Client: What surface of the target does the binder cover?

Consultant: The target is a HEPN domain-containing protein from Actinomycetota. The binder, a 79-residue minibinder, lays its second helix across the target's N-terminal loop and a neighbouring, largely helical patch. All structures and binding outcomes here are computed, not measured.

Client: The target sequence is: MSWAPGREAILGMIERHHLVIVVASSDLARSLLAQADEALETASEAALAERWYSAYANLWDGVRKALSALLQAQGLRPTRTGGHLAVEQAAVAQFTGSMGVLLRPVPRMRSTRNDAEYPDPDTQMQPARVLADLGMARDLVEACGKVLPHLTVFQR

The starting binder is: MTTAEKIEVVKELIEFVKAQEESLKKQLKIVNKEAKEGNTEGIEKELQYLDEQLIFALTMEVVLERKLKNLEEEERRQQ

The two are predicted to dock like this:
Amino acid sequence: MSWAPGREAILGMIERHHLVIVVASSDLARSLLAQADEALETASEAALAERWYSAYANLWDGVRKALSALLQAQGLRPTRTGGHLAVEQAAVAQFTGSMGVLLRPVPRMRSTRNDAEYPDPDTQMQPARVLADLGMARDLVEACGKVLPHLTVFQR
Amino acid sequence: MTTAEKIEVVKELIEFVKAQEESLKKQLKIVNKEAKEGNTEGIEKELQYLDEQLIFALTMEVVLERKLKNLEEEERRQQ
């Protein structure tokens, strides 16, 4: 049985070649979650060393991989055309009703990560933001791990 | 409410959510078995509802466990 919430949005993304249907793989999805966990550990180590920009880059990598794991379990994958935004858009479209408390900060986290790549001399990465967002990222990754076994394969 | 009272409320909510998870898992087993036995009328909507509720409950467990950890740390700082 296919996951129904957000179905029209997902079909639209497939039509525009932002997403493709692939063979679902729970092994690959679990590997992505393991990589997400590893990225968050690296982010934690970087934050302890007060390397705030590095910590944020790694925590964002963890978020992105966790969302990709959900899609991979469904047999969905972004194309190069769809990029990172396709992963976020597909996850938000399908899971806001059930995981919205953890997904709502994701667009802002992406914006914060993008700002860190091109720092303005008048603004600096705030340590409190990094620590708060690392906590949110851990919760999201943990929730994705609990949710993963219950996802069904997307069917056209 | 005191921090200690908030901790007890959150612990109770976690127990409710875990009981709901177990109940939803049992319901999903029953409905999936009915689907295999060819009783498919309305089953797709029921499975979707149960899956959404289970994912929501699993998500809330994560949120509440974090809330509990934060409250417990706050209580230690007050002592």
């Amino acid at each position: 049985m296919s996951w129904a919430p957000g179905r029209e949005a997902i079909l639209g993304m497939i039509e525009r070649h932002h997403l493709v249907i692939v063979v679902a793989s729970s092994d690959l999805a679990r590997s992505l979650l393991a990589q997400a966990d590893e990225a968050l550990e690296t982010a934690s180590e970087a934050a302890l060393a007060e390397r705030w920009y590095s910590a944020y880059a790694n925590l964002w990598d963890g978020v992105r991989k966790a969302l990709s794991a959900l899609l991979q379990a469904q047999g969905l994958r972004p194309t190069r055309t769809g990029g990172h935004l396709a992963v976020e858009q597909a996850a938000v479209a399908q899971f806001t009703g059930s995981m919205g408390v953890l997904l709502r900060p994701v667009p802002r986290m992406r914006s914060t990560r993008n700002d860190a790549e091109y720092p303005d001399p008048d603004t600096q990465m705030q340590p409190a933001r990094v620590l708060a967002d690392l906590g949110m990222a851990r919760d999201l990754v943990e929730a994705c791990g609990k949710v993963l076994p219950h996802l069904t394969v997307f069917q056209r | 409410m005191t921090t200690a009272e908030k901790i007890e409320v959150v612990k109770e909510l976690i127990e409710f959510v875990k009981a709901q998870e177990e109940s939803l898992k049992k319901q999903l087993k029953i409905v999936n078995k009915e689907a295999k036995e060819g009783n498919t009328e309305g089953i797709e909507k029921e499975l979707q509802y149960l899956d959404e509720q289970l994912i929501f409950a699993l998500t809330m467990e994560v949120v509440l466990e974090r809330k509990l950890k934060n409250l417990e740390e706050e209580e230690r700082r007050q002592q």

In the binder, Arg66 packs against target Asp139 and forms a salt bridge with it. Is R66Y an upgrade?

Consultant: No, it's a large predicted downgrade, with no reliable bound pose. Tyrosine lacks the positive charge, and its rigid ring probably suits this acidic spot poorly.

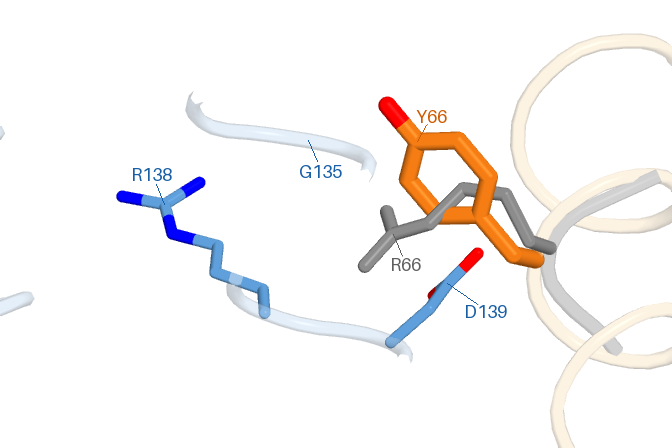
R66Y near target Gly135, Arg138 and Asp139, with the old side chain gray, the new one orange and target residues blue. Each close-up shows one of several predicted models, with close polar atoms joined by dashes; the discussion ignores those that don't recur across predictions.

Client: Binder Gln48 touches target Ala4 and Pro5, Glu52 touches Trp3 and Pro5, and Val63 touches Leu102. Does Q48V+E52L+V63L outperform the starting design?

Consultant: No, it is predicted to underperform badly. Val48 only grazes Ala4, Leu52 keeps Pro5 but loses Trp3, and Leu63 shifts to Val101. A looser hold on the N-terminal loop may contribute, though no single mutation can be blamed.

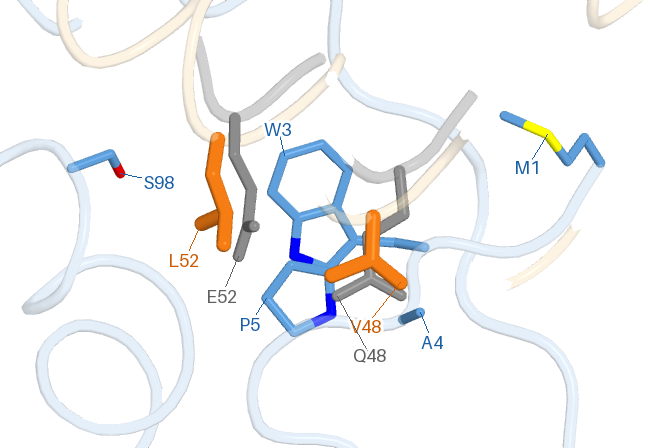
Q48V and E52L beside target Met1, Trp3, Ala4, Pro5 and Ser98.

Client: Does Q48N, at that same glutamine against target Ala4 and Pro5, sacrifice binding strength?

Consultant: No, predicted strength improves, making this the best design so far. Asn48 hydrogen-bonds to the backbone of target Ser2 and Ala4 and packs against Trp3 and Ala4, although binder Glu52 lets go of Pro5. One carbon shorter, the side chain seems to place its amide where the loop's backbone can reach it.

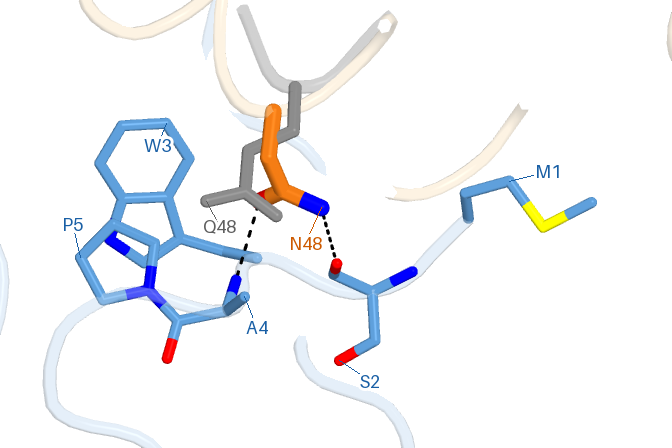
Q48N beside target Met1 through Pro5.

Client: Building on Q48N, which way does K25R+M60Q+R66H shift affinity? Binder Lys25 and Met60 just brush target His150 and Val101, respectively, and Arg66 pairs with Asp139.

Consultant: Downward; predicted affinity drops sharply. Arg25 and Gln60 remain marginal. His66 touches Gly135 and Asp139, with a hydrogen bond replacing the salt bridge, while binder Asn48 loses Trp3 and Leu58 loses Val147. The missing charge pair is a plausible cause, but it isn't isolated.

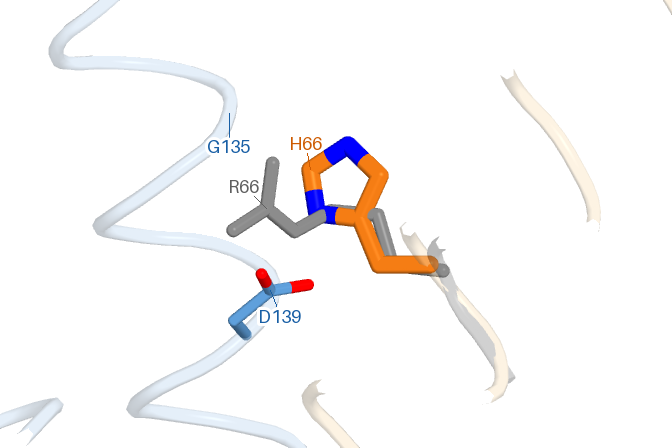
R66H near target Gly135 and Asp139.

Client: How would you describe the impact of E52L+L58E+R66H? Binder Glu52 now rests on target Trp3 and Ser98, Leu58 on Lys146, Val147 and His150, and Arg66 on Asp139.

Consultant: Strongly negative, most likely; the prediction settles on no convincing complex. Glu58 would push a charge against nonpolar Val147, which may be costly, but the other two mutations could share the blame.

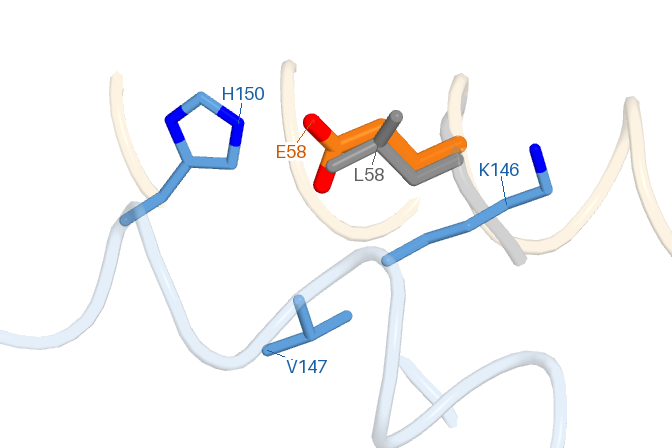
L58E laid onto the earlier design's pose, with target Lys146, Val147 and His150.

Client: Binder Glu75 has no lasting contact with the target. Characterise the outcome of E75Q.

Consultant: Predicted binding is essentially unchanged. Gln75 also stays clear, so its charge probably matters little. Binder Asn48 loses its packing on target Trp3 at no apparent cost. The mutation isn't kept.

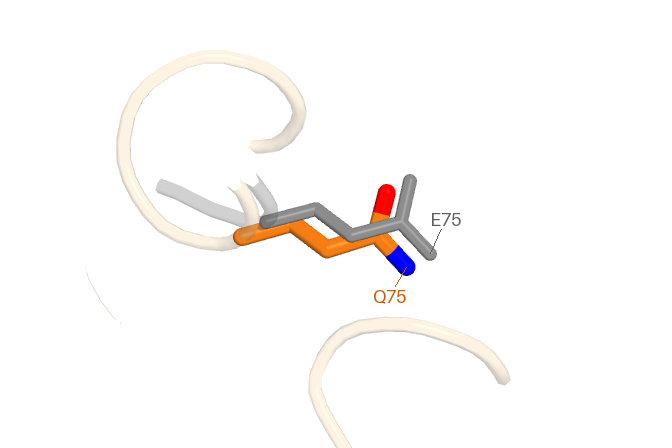
E75Q, with no target residue close enough to draw.

Client: Binder Phe56 lies on target Ser98, Val62 sits among Asp139, Glu142, Ala143 and Lys146, and Arg66 pairs with Asp139. Is F56L+V62T+R66Q an upgrade on the best design so far?

Consultant: No, it's a steep downgrade in the model, leaving no trustworthy pose. Threonine brings a hydroxyl into a closely packed spot, glutamine removes a charge and leucine removes a ring. Any of these might contribute.

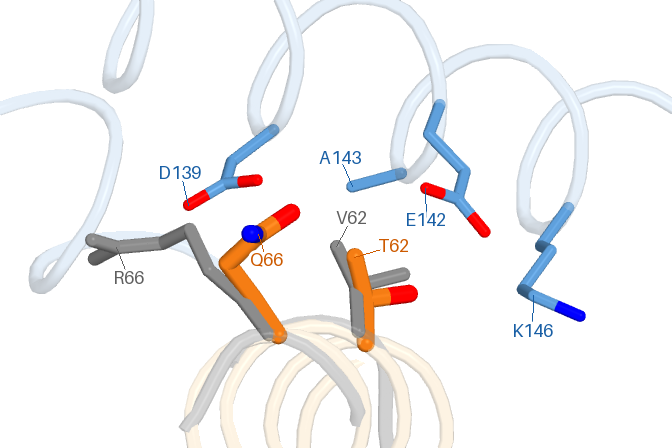
V62T and R66Q laid onto the earlier design's pose, with target Asp139, Glu142, Ala143 and Lys146.

Client: Glu12, in the binder's first helix, makes no consistent target contact. Does E12A outperform the best design so far?

Consultant: No, they are predicted to perform alike, so Glu12 stays. Alanine suits a helix and is equally remote from the target.

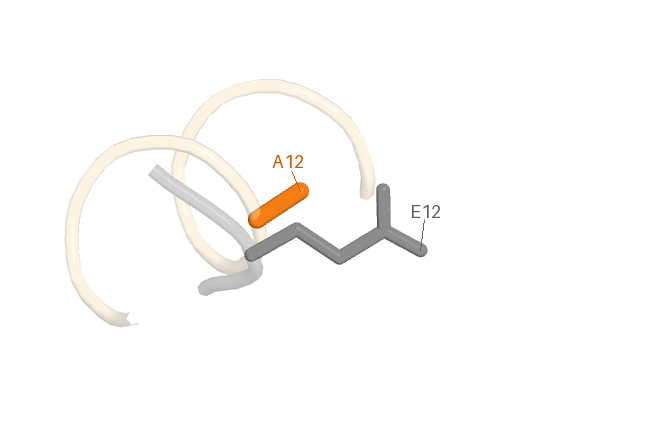
E12A, with no target residue within drawing range.

Client: Does F56Y, at the binder ring resting on target Ser98, sacrifice binding strength?

Consultant: No, predicted strength is preserved. Tyr56 rests on Ser98 too, and its hydroxyl appears to add nothing. Binder Asn48 again slips off target Trp3. Phe56 is retained.

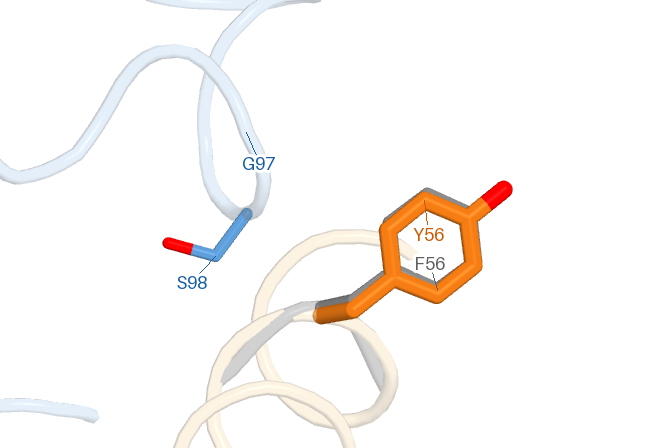
F56Y beside target Gly97 and Ser98.

Client: Binder Asp51 touches target Trp3, Leu58 covers Lys146, Val147 and His150, and Arg66 holds Asp139. Predict the direction in which D51W+L58I+R66N shifts affinity.

Consultant: Neither direction; affinity is likely unchanged, and the mutant isn't adopted. Trp51 spreads over Met1, Trp3 and Thr152, Ile58 keeps leucine's partners, and Asn66 hydrogen-bonds to Asp139 and Glu142. So the salt bridge is dispensable in this combination. Asparagine's hydrogen bonds may substitute, or tryptophan's added packing may offset a loss.

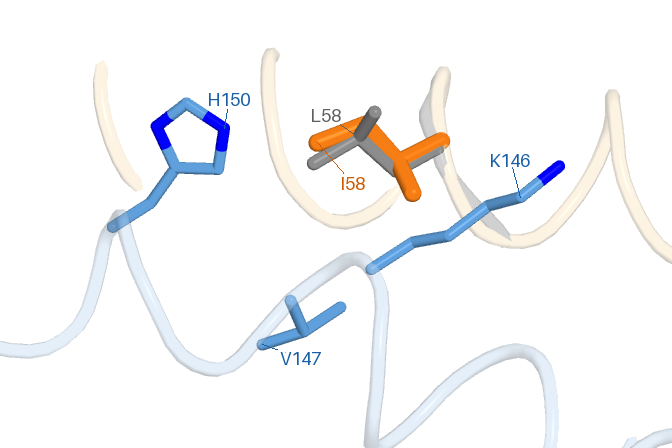
L58I against target Lys146, Val147 and His150.

Client: What is the impact of R66I alone, replacing the binder's partner for target Asp139?

Consultant: Very negative, most likely. Ile66 still touches Asp139 but offers its carboxylate neither a charge nor a hydrogen bond. Far along the helix, binder Asn48 loses both backbone bonds and its Trp3 contact, suggesting that the whole helix seats less well.

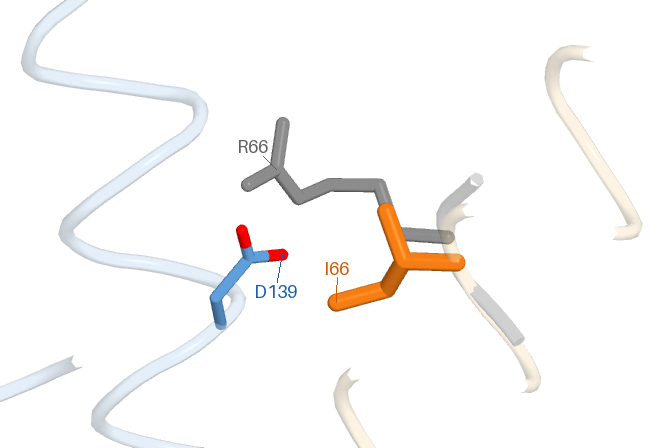
R66I beside target Asp139.

Client: Binder Glu65 has no regular partner on the target. Characterise the outcome of E65H.

Consultant: Predicted binding is impaired. His65 finds no partner either. Binder Asn48 loses target Trp3, but that also happens in neutral mutants, so the contacts don't explain the decline.

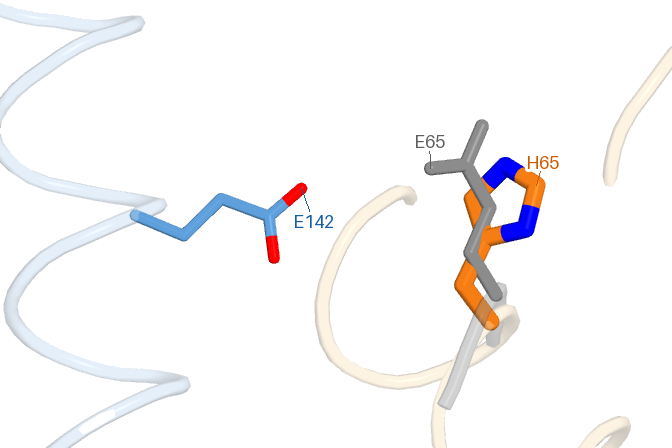
E65H near target Glu142.

Client: Is E41P an upgrade? Glu41, in the binder's second helix, doesn't steadily touch the target.

Consultant: No, it's a sideways move in the prediction and isn't kept. Pro41 stays off the target too. Proline often breaks helices, but is probably tolerated this near the helix's beginning.

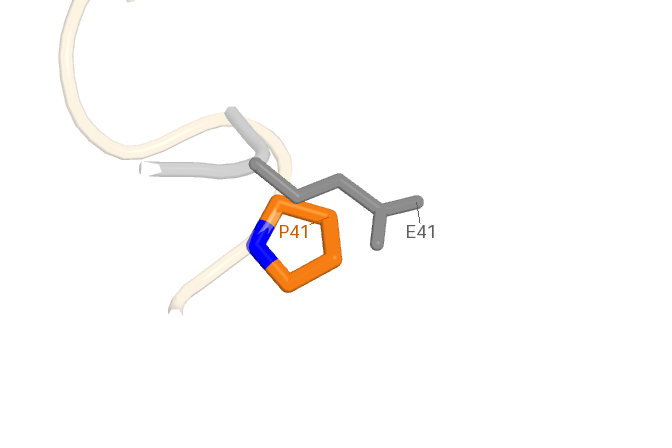
E41P, with no target residue near enough to show.

Client: Binder Glu61 forms a salt bridge with target Lys146. Does E61R outperform the best design so far?

Consultant: No, it is predicted to underperform by a wide margin, with no dependable pose. Reversing the charge presumably turns attraction to Lys146 into repulsion.

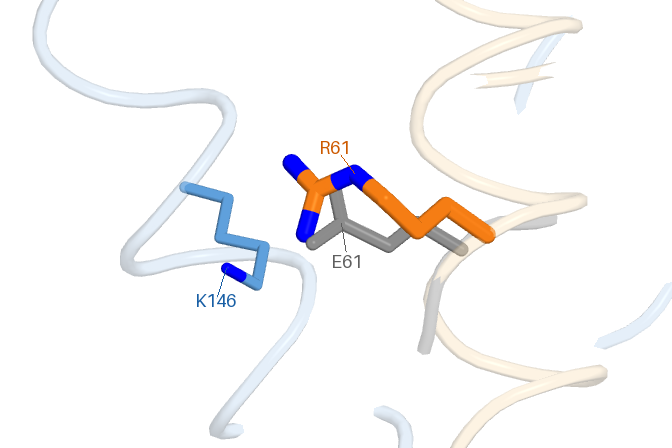
E61R laid onto the earlier design's pose, with target Lys146.

Client: Binder Gly38, in a loop, and Glu46 have no stable target contacts, while Asp51 touches target Trp3. Does G38N+E46R+D51G sacrifice binding strength?

Consultant: No, predicted strength improves, and this becomes the best design so far. Asn38 and Arg46 stay off the target, and Gly51 hardly reaches Trp3. Elsewhere, binder Glu44 gains a hydrogen bond to the backbone of target Ser2, and Glu52 regains Pro5. Removing aspartate's side chain may let the loop settle closer, but the credit belongs to the three mutations together.

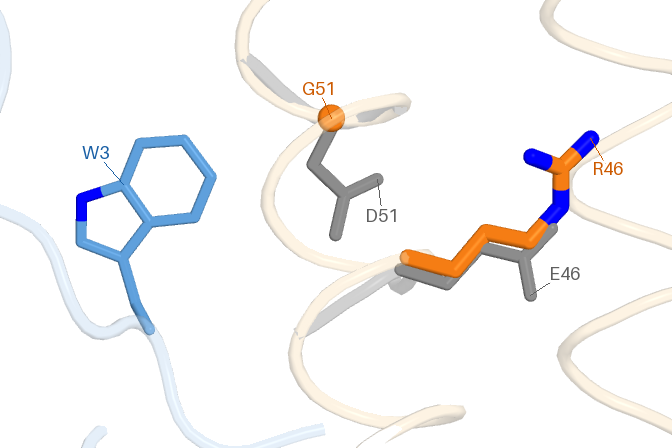
D51G and E46R, with target Trp3.

Client: From that design, which way does A4G+I55D+F56H shift affinity? The binder's own Ala4 has no steady contact, Ile55 nestles among target Trp3, Phe95, Ser98, Met99 and Val147, and Phe56 rests on Ser98.

Consultant: Downward; affinity likely drops a long way. Gly4 remains uninvolved and His56 keeps Ser98, but Asp55 retains only Val147. Binder Glu44 loses its backbone bond, and Glu52 trades Trp3 and Pro5 for Gly97. A carboxylate in that greasy pocket is the likeliest culprit, though it isn't tested alone.

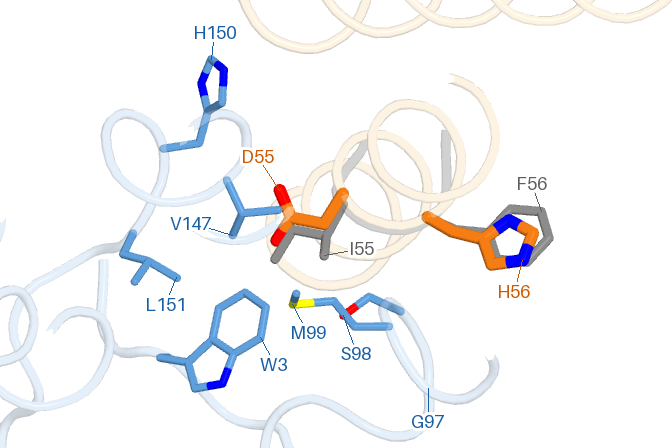
I55D and F56H among target Trp3, Gly97, Ser98, Met99, Val147, His150 and Leu151.

Client: Which design is best overall?

Consultant: The one carrying G38N+E46R+Q48N+D51G. It is predicted to bind far better than the start, with a confidently modelled interface.

Its sequence is: MTTAEKIEVVKELIEFVKAQEESLKKQLKIVNKEAKENNTEGIEKRLNYLGEQLIFALTMEVVLERKLKNLEEEERRQQ

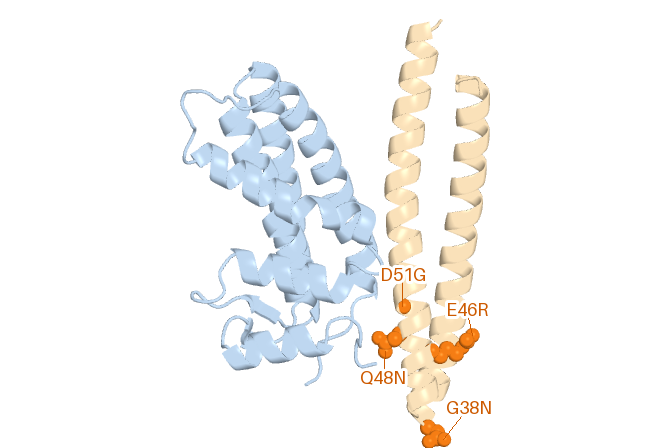
The final complex, with the target pale blue, the binder pale orange and side chains that differ from the start as orange spheres.

Client: What does this target want from a binder?

Consultant: The predictions favor a helix with a nonpolar middle and polar anchors on either side. In the middle, binder Ile55 fills the pocket around target Trp3, Phe95, Met99 and Val147. Leu58 covers Val147 and His150, Val62 sits against Ala143, and Thr59 and Val63 meet Leu102. Either phenylalanine or tyrosine serves at binder position 56.

At the target's N-terminal loop, they favor binder Asn48, whose short amide bonds to the backbone, joined by Glu44, with Glu52 against Trp3 and Pro5. Binder position 51 looks permissive, taking glycine or tryptophan in combination with other mutations.

On the other side, they favor an acid at binder position 61 facing target Lys146, and arginine at 66 facing Asp139, with asparagine tolerated there in one combination. They disfavor arginine at 61, tyrosine or isoleucine at 66 and, for unclear reasons, histidine at 65. Acids at 55 or 58 also look best avoided, though that evidence comes only from combined mutations.